# Side-chain replacements in an antibody Fv directed at CheX

A helical protein surface poses a particular chemical problem: most of its backbone polar groups are already paired, so a binder must work largely with the shapes of the side chains and the spaces between them. The site examined here, on the chemotaxis protein CheX, was mostly helical and mixed nonpolar residues with polar ones.

CheX sequence: MTDDTASFELPKIMKVDDCETLHGFLAGAQGKHIAFDCSAVERLSGLSAQILVMAAGVWRGQSLDVTFGSPSDGFAQSVTMLGLNDLLFPDQVTA

Starting Fv: VH: QVQLVQSGAEVKKPGASVKVSCKAFGYTLLNYTIHWVRQAPGQGLEWVGWIDNFFGFTNYAQKFQGRVTMTRDTSISTAYMELSRLRSDDTAVYYCARQKVNYRYLLIWGQGTMVTVSS VL: DIQMTQSPSSVSASVGDRVTIACRASESKIKALNWYQQRPGKAPQLLIYAVSSLQSGVPSRFSGSGSGTDFTLTINSLQPEDFATYYCQQMKKPPLTFGGGTKLEIK

Computed backbone of the complex, before any changes:
């Protein structure tokens, strides 16, 4: 049973080193639910958004939850500007 | 539409390794997972594992842990399954199948690769 | 691991018959329950996903039902091309196990 949850706090702005750290976190969190803390985010770049969208898709396709908690205004605005609300915050789990 | 084309049949001796390829043709994004499923002659389907195309993360059925390695080369849209220390009960047709992310079913299947392990 | 028990292992039926194939999971709350058809010498083909959703291009004589641990594939008005082996599969959690298969033989 994979009820464990791994947590990751997103930085204000993800730089290259932060993306490498996130990738390492994802590798270690395989088989676990993921809870991202989005409270500190000032802006989400296209690269960092791509990583998050792909992680959510991969995990949810394996019946694992991915949540984007406490979204800051910067996170929410970035997601909206990139057109990613439905991908990150689906109303229902897709079949 | 997407097609999966696998490498040709292999005949191996016990103790050897085999590496089967699965190349995707057609419109291909990075947002899918390749599953490997095998079928011994006259038997049912057995899940071997998967590799996600974007990250390269893998999950192997416990039975194969330590003997199977799944990789992919995104530049040529190809996934690989290598099975080592082969034994006669590894004789099977090995299929690759694609799961689009967020979807929990296997729609697109390769044609299968027969791997025969005999002395 | 989630075991998927399929029954019967084989069935003989005539063209026009209604055939029912059962699949039981060892754990409940399976929503990602799929059915595949495999014709001799061919790769499996998806028929039904998410318990009851019919894949595009699959004849309406195929239907899926069930919930929890007990699932059924039904073929109404069996046709000669339905001679095949049928597998259920759960994709709730790894290993993503298949049922043992049901071989449908046309009399």

All structures and effects on binding described here came from computation, and none was measured experimentally. Binder residues are marked HC (heavy chain) or LC (light chain), and unmarked residues belong to CheX. Numbering is sequential along each chain. Each mutant was built from and compared with the current lead, initially the starting Fv.

## 1. HC Y103R

HC Y103R, in CDR-H3, produced essentially unaltered predicted binding and was not retained. The tyrosine had only grazed A95, the last residue of CheX, and arginine found no lasting partner. The aromatic ring apparently contributed little.

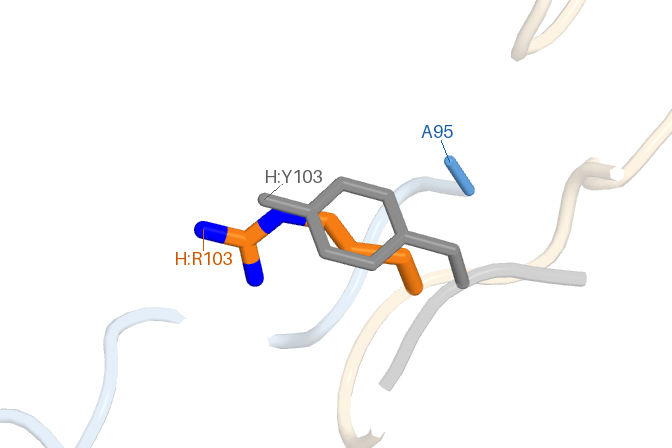
HC Y103R near CheX A95, with the old side chain in gray, the new one in orange and the target in blue. Only one of the repeated predictions is pictured each time, with dashes for its possible hydrogen bonds; the description keeps to bonds found in a majority of the models.

## 2. HC N102Y

For HC N102Y, also in CDR-H3, the computed verdict was an equivalent binder. A backbone-to-backbone hydrogen bond with G57 gave way to tyrosine packing against R60, while HC F57 lost contact with H23. The gains and losses may have cancelled, and asparagine stayed.

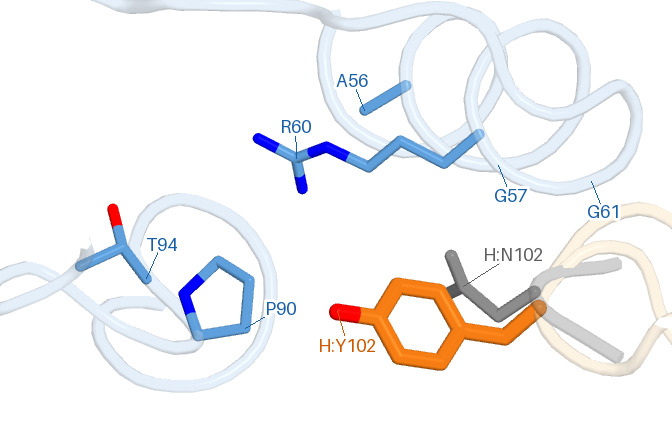
HC N102Y with CheX A56, G57, R60, G61, P90 and T94.

## 3. HC N31T

When HC N31T was made in CDR-H1, predicted recognition of CheX continued much as before. Threonine rested against M54 as asparagine had, suggesting that either small polar residue could supply this contact. The current lead was unchanged.

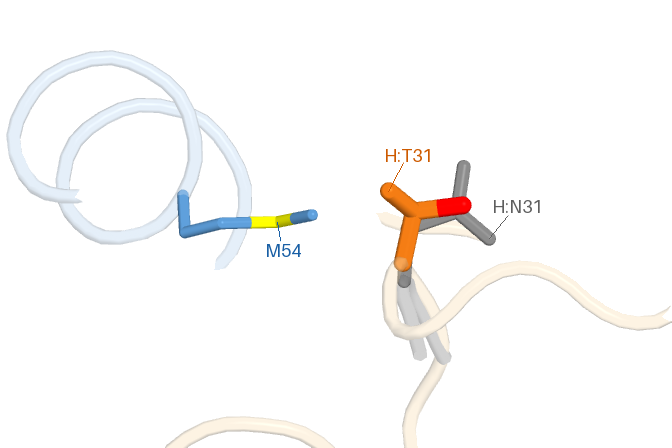
HC N31T beside CheX M54.

## 4. HC N31F

The sequence containing HC N31F was predicted to bind about as tightly as the current lead. The ring reached V53 as well as M54, and HC R104 gained hydrogen bonds to the backbones of R60 and A95. These additions brought no evident benefit, and the mutant was set aside.

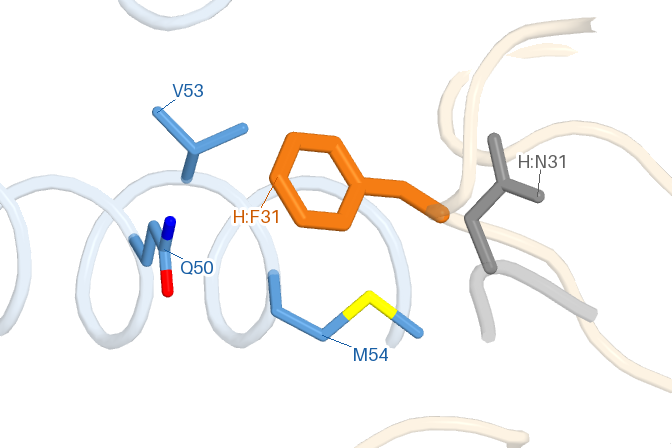
HC N31F with CheX Q50, V53 and M54.

## 5. LC A50Q

Modelled affinity following LC A50Q, in CDR-L2, turned out essentially unchanged. Alanine had lain just within reach of A95, and the longer, polar glutamine formed no persistent contact. Alanine was kept.

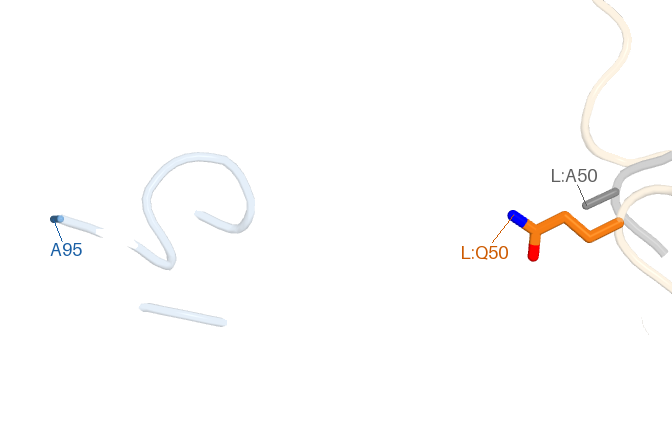
LC A50Q near CheX A95.

## 6. LC A50Y

LC A50Y produced no appreciable change in predicted binding and was not adopted. Tyrosine, like glutamine, failed to turn the marginal approach to A95 into a stable interaction. This position probably lay too far toward the edge of the interface for its chemistry to matter much.

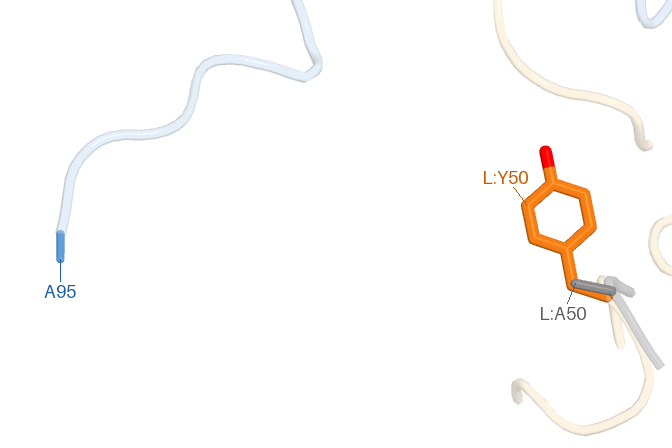
LC A50Y near CheX A95.

## 7. HC Y103M

The HC Y103M mutant was computed to be an equivalent binder. The flexible methionine gave up the tyrosine's faint contact with A95 and made no steady one of its own. Elsewhere LC K93 came to lie against CheX M1, without evident benefit, and the starting Fv remained the current lead.

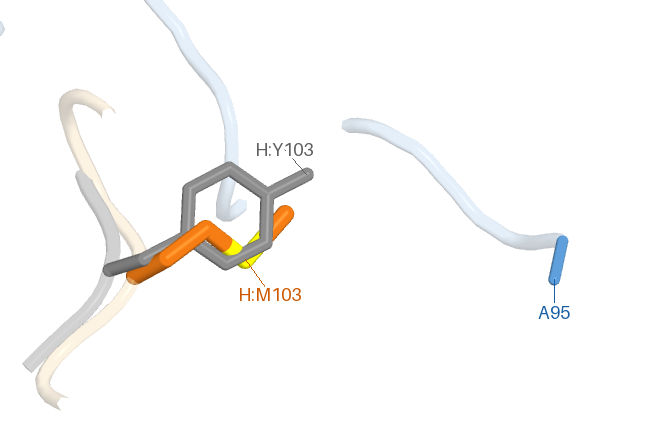
HC Y103M near CheX A95.

## 8. HC F54V

With HC F54V in CDR-H2, predicted recognition deteriorated severely, and the replacement was rejected. Phenylalanine had covered Q50, I51 and M54, whereas the mutant could not be placed reliably on CheX. Valine is also nonpolar, so the size or flat face of the ring probably mattered in spanning this turn of helix.

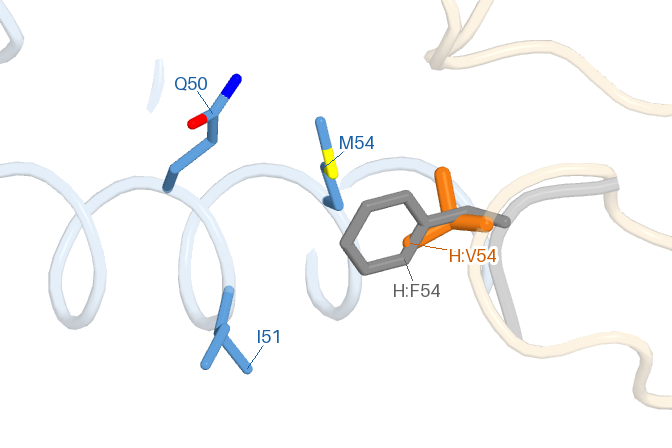
HC F54V with CheX Q50, I51 and M54.

## 9. HC T33F

The sequence containing HC T33F, in CDR-H1, was predicted to bind more tightly. Threonine had made no sustained contact, but phenylalanine reached V58 and G61. Because glycine has no side chain, it leaves a shallow space on a helix, and covering that space and the nearby valine plausibly outweighed the loss of contact between HC F55 and I51. This mutant became the current lead.

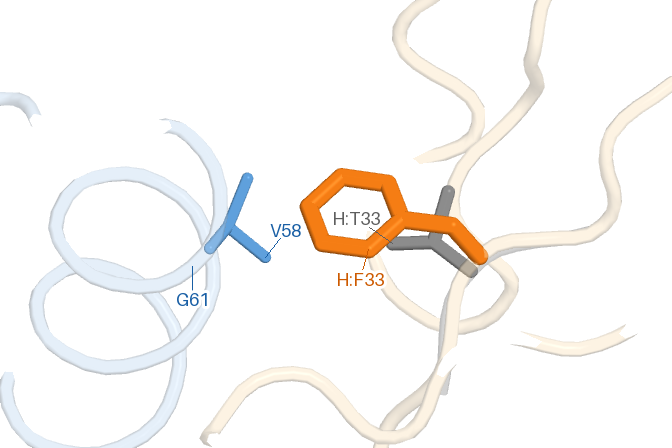
HC T33F with CheX V58 and G61.

## 10. HC Y103E

Computed affinity following HC Y103E turned out higher. In this background neither tyrosine nor glutamate held a contact with CheX, although HC F55 regained its packing against I51. An indirect effect on loop conformation or electrostatics was possible, but the contacts did not explain why glutamate helped when arginine and methionine had been neutral in the starting Fv. The replacement joined HC T33F in the current lead.

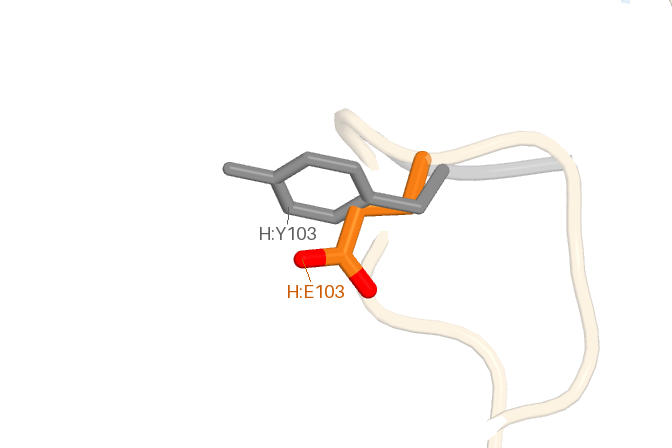
HC Y103E, with no CheX residue close enough to be drawn.

## 11. HC F33N

HC F33N produced much weaker predicted binding. The ring that had lain over V58 and G61 was removed, and no dependable model of the complex emerged. Asparagine, like the original threonine, was presumably too short to cover this patch, and its amide may have been costly to bury. Phenylalanine was retained.

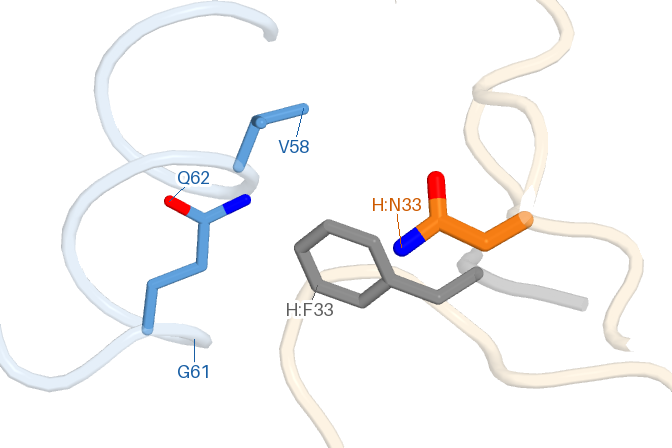
HC F33N with CheX V58, G61 and Q62.

## 12. HC N31V

For HC N31V, the computed verdict was an impaired binder. Valine kept the contact with M54, which HC L30 now also touched, but HC F54 lost Q50. A shift in neighbouring packing may have been responsible. Branching or hydrophobicity alone seemed an unlikely cause, since threonine and phenylalanine had been tolerated here in the starting Fv. Asparagine was kept.

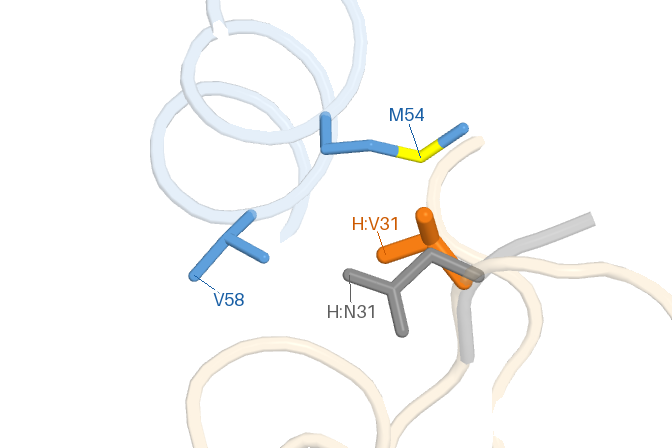
HC N31V with CheX M54 and V58.

## 13. HC F57L

When HC F57L was made in CDR-H2, predicted recognition deteriorated sharply. Phenylalanine had spread across H23, L26, A27, Q30 and W59, of which leucine reached only A27 and W59, and HC F54 also lost Q50. New hydrogen bonds from the HC F55 backbone to H23 and the HC T58 backbone to Q30 did not compensate. The broad ring appeared necessary to bridge these helical segments, and the mutant was discarded.

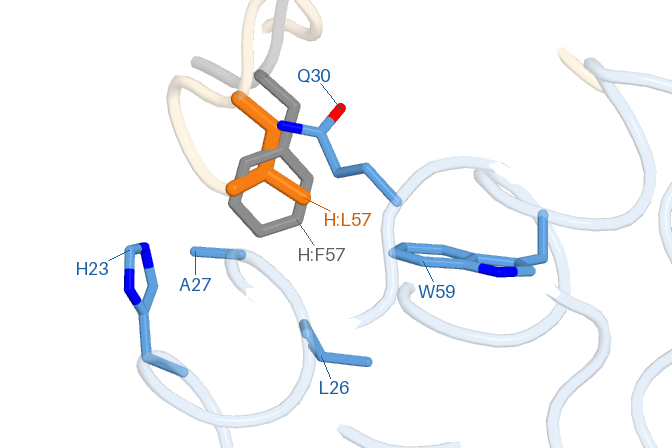
HC F57L with CheX H23, L26, A27, Q30 and W59.

## 14. HC D52A

The sequence containing HC D52A, in CDR-H2, bound CheX more tightly in the model. Both residues lay against V58, but alanine probably avoided the cost of stripping water from a carboxylate beside a nonpolar side chain. HC V101 gained contact with M54, and hydrogen bonds seen in the starting Fv returned, from the HC N102 backbone to that of G57 and from the LC M91 backbone to S63. HC N31 largely withdrew from M54, and HC F55 lost I51. The replacement was carried into the current lead.

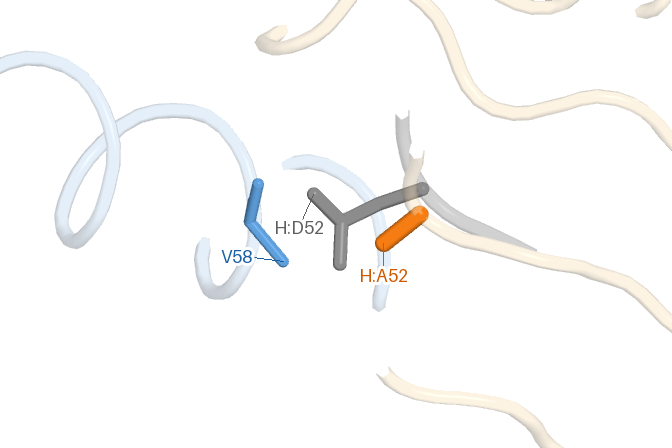
HC D52A beside CheX V58.

## 15. HC N31V in the HC A52 background

Predicted affinity following HC N31V, now alongside HC A52, turned out lower. Valine settled against M54, which asparagine only brushed in this background, so closer packing did not translate into a better design. The contacts left the loss unexplained, and the replacement was again rejected.

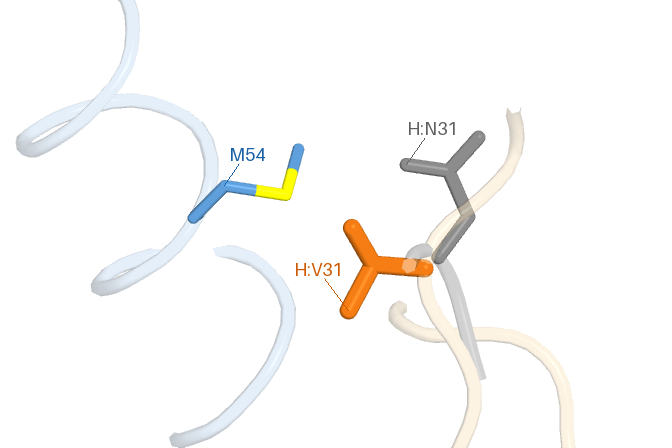
HC N31V beside CheX M54.

## 16. HC V101I

HC V101I, in CDR-H3, produced practically unaltered predicted binding. Isoleucine met M54, G57 and V58 just as valine had. There seemed to be room for the extra carbon but nothing further for it to reach, and valine stayed.

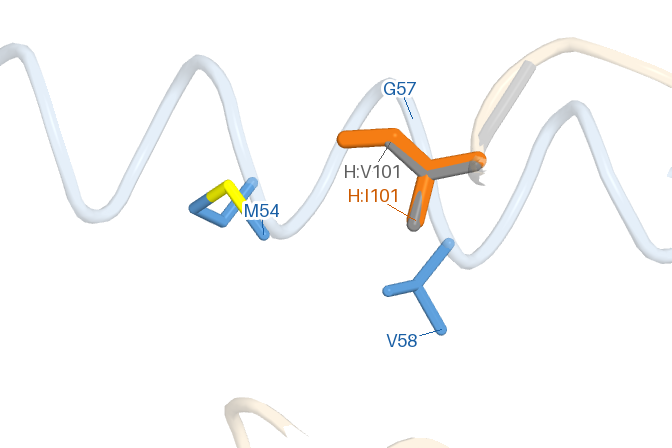
HC V101I with CheX M54, G57 and V58.

## 17. HC F55T

The HC F55T mutant, altered in CDR-H2, was computed to be a greatly impaired binder. Phenylalanine had joined H23 and L26 on one helical segment to M54, A55 and V58 on another, and with threonine the binding arrangement became uncertain. A short, hydroxyl-bearing side chain probably could not fill this largely nonpolar space. The current lead was retained.

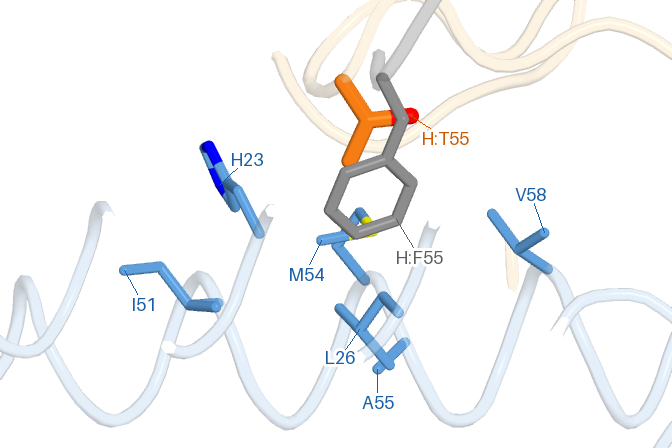
HC F55T with CheX H23, L26, I51, M54, A55 and V58.

## 18. HC F54Q

With HC F54Q, predicted recognition deteriorated steeply, and the mutant was rejected. The ring had rested on Q50 and M54, and its removal again left no trustworthy placement on CheX. Glutamine offered length and valine had offered hydrophobicity, but neither sufficed, suggesting a need for a large nonpolar face.

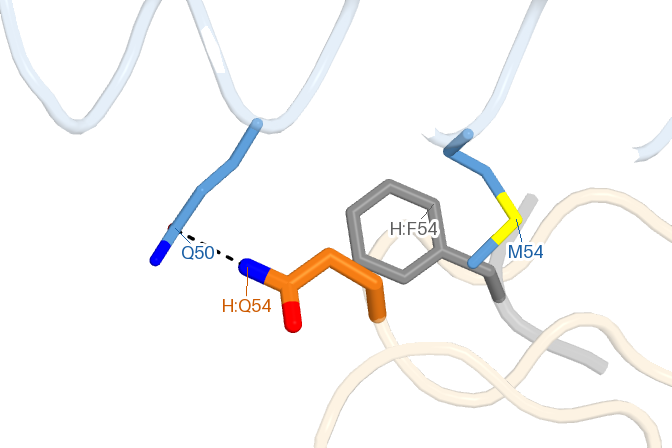
HC F54Q with CheX Q50 and M54.

## The resulting design and the preferences of CheX

The best design overall carried HC T33F, HC D52A and HC Y103E. It was predicted to bind far better than the starting Fv, and its interface was modelled with confidence.

Final Fv: VH: QVQLVQSGAEVKKPGASVKVSCKAFGYTLLNYFIHWVRQAPGQGLEWVGWIANFFGFTNYAQKFQGRVTMTRDTSISTAYMELSRLRSDDTAVYYCARQKVNERYLLIWGQGTMVTVSS VL: DIQMTQSPSSVSASVGDRVTIACRASESKIKALNWYQQRPGKAPQLLIYAVSSLQSGVPSRFSGSGSGTDFTLTINSLQPEDFATYYCQQMKKPPLTFGGGTKLEIK

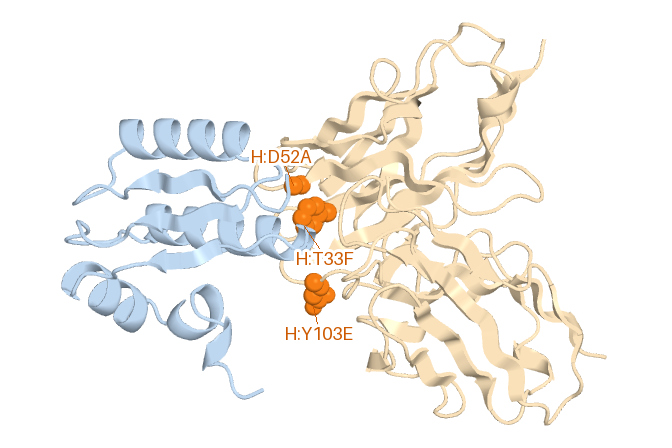
The whole final complex, with CheX in pale blue, the Fv in pale orange and the side chains that differ from the start as orange spheres.

The predictions favored broad aromatic coverage of the CheX helices: HC F54 over Q50 and M54, HC F55 and HC F57 bridging the segments around L26 and V58, and HC F33 over V58, G61 and Q62. Beside V58, they preferred a small, uncharged alanine to aspartate at HC position 52 and accepted either valine or isoleucine at HC position 101. Hydrogen bonds accompanied this core, from HC Q99 to the G61 backbone, between the backbones of HC N102 and G57, and from HC R104 and the LC M91 backbone to S63, although their separate contributions were not established. Glutamate was favored at HC position 103 without any steady contact.

The predictions argued against trading any of these phenylalanines for a smaller or more polar residue, and against valine at HC position 31, while added bulk at LC position 50 offered nothing. Above all, they favored large, flat, nonpolar side chains against the helices, with no carboxylate pressed against V58.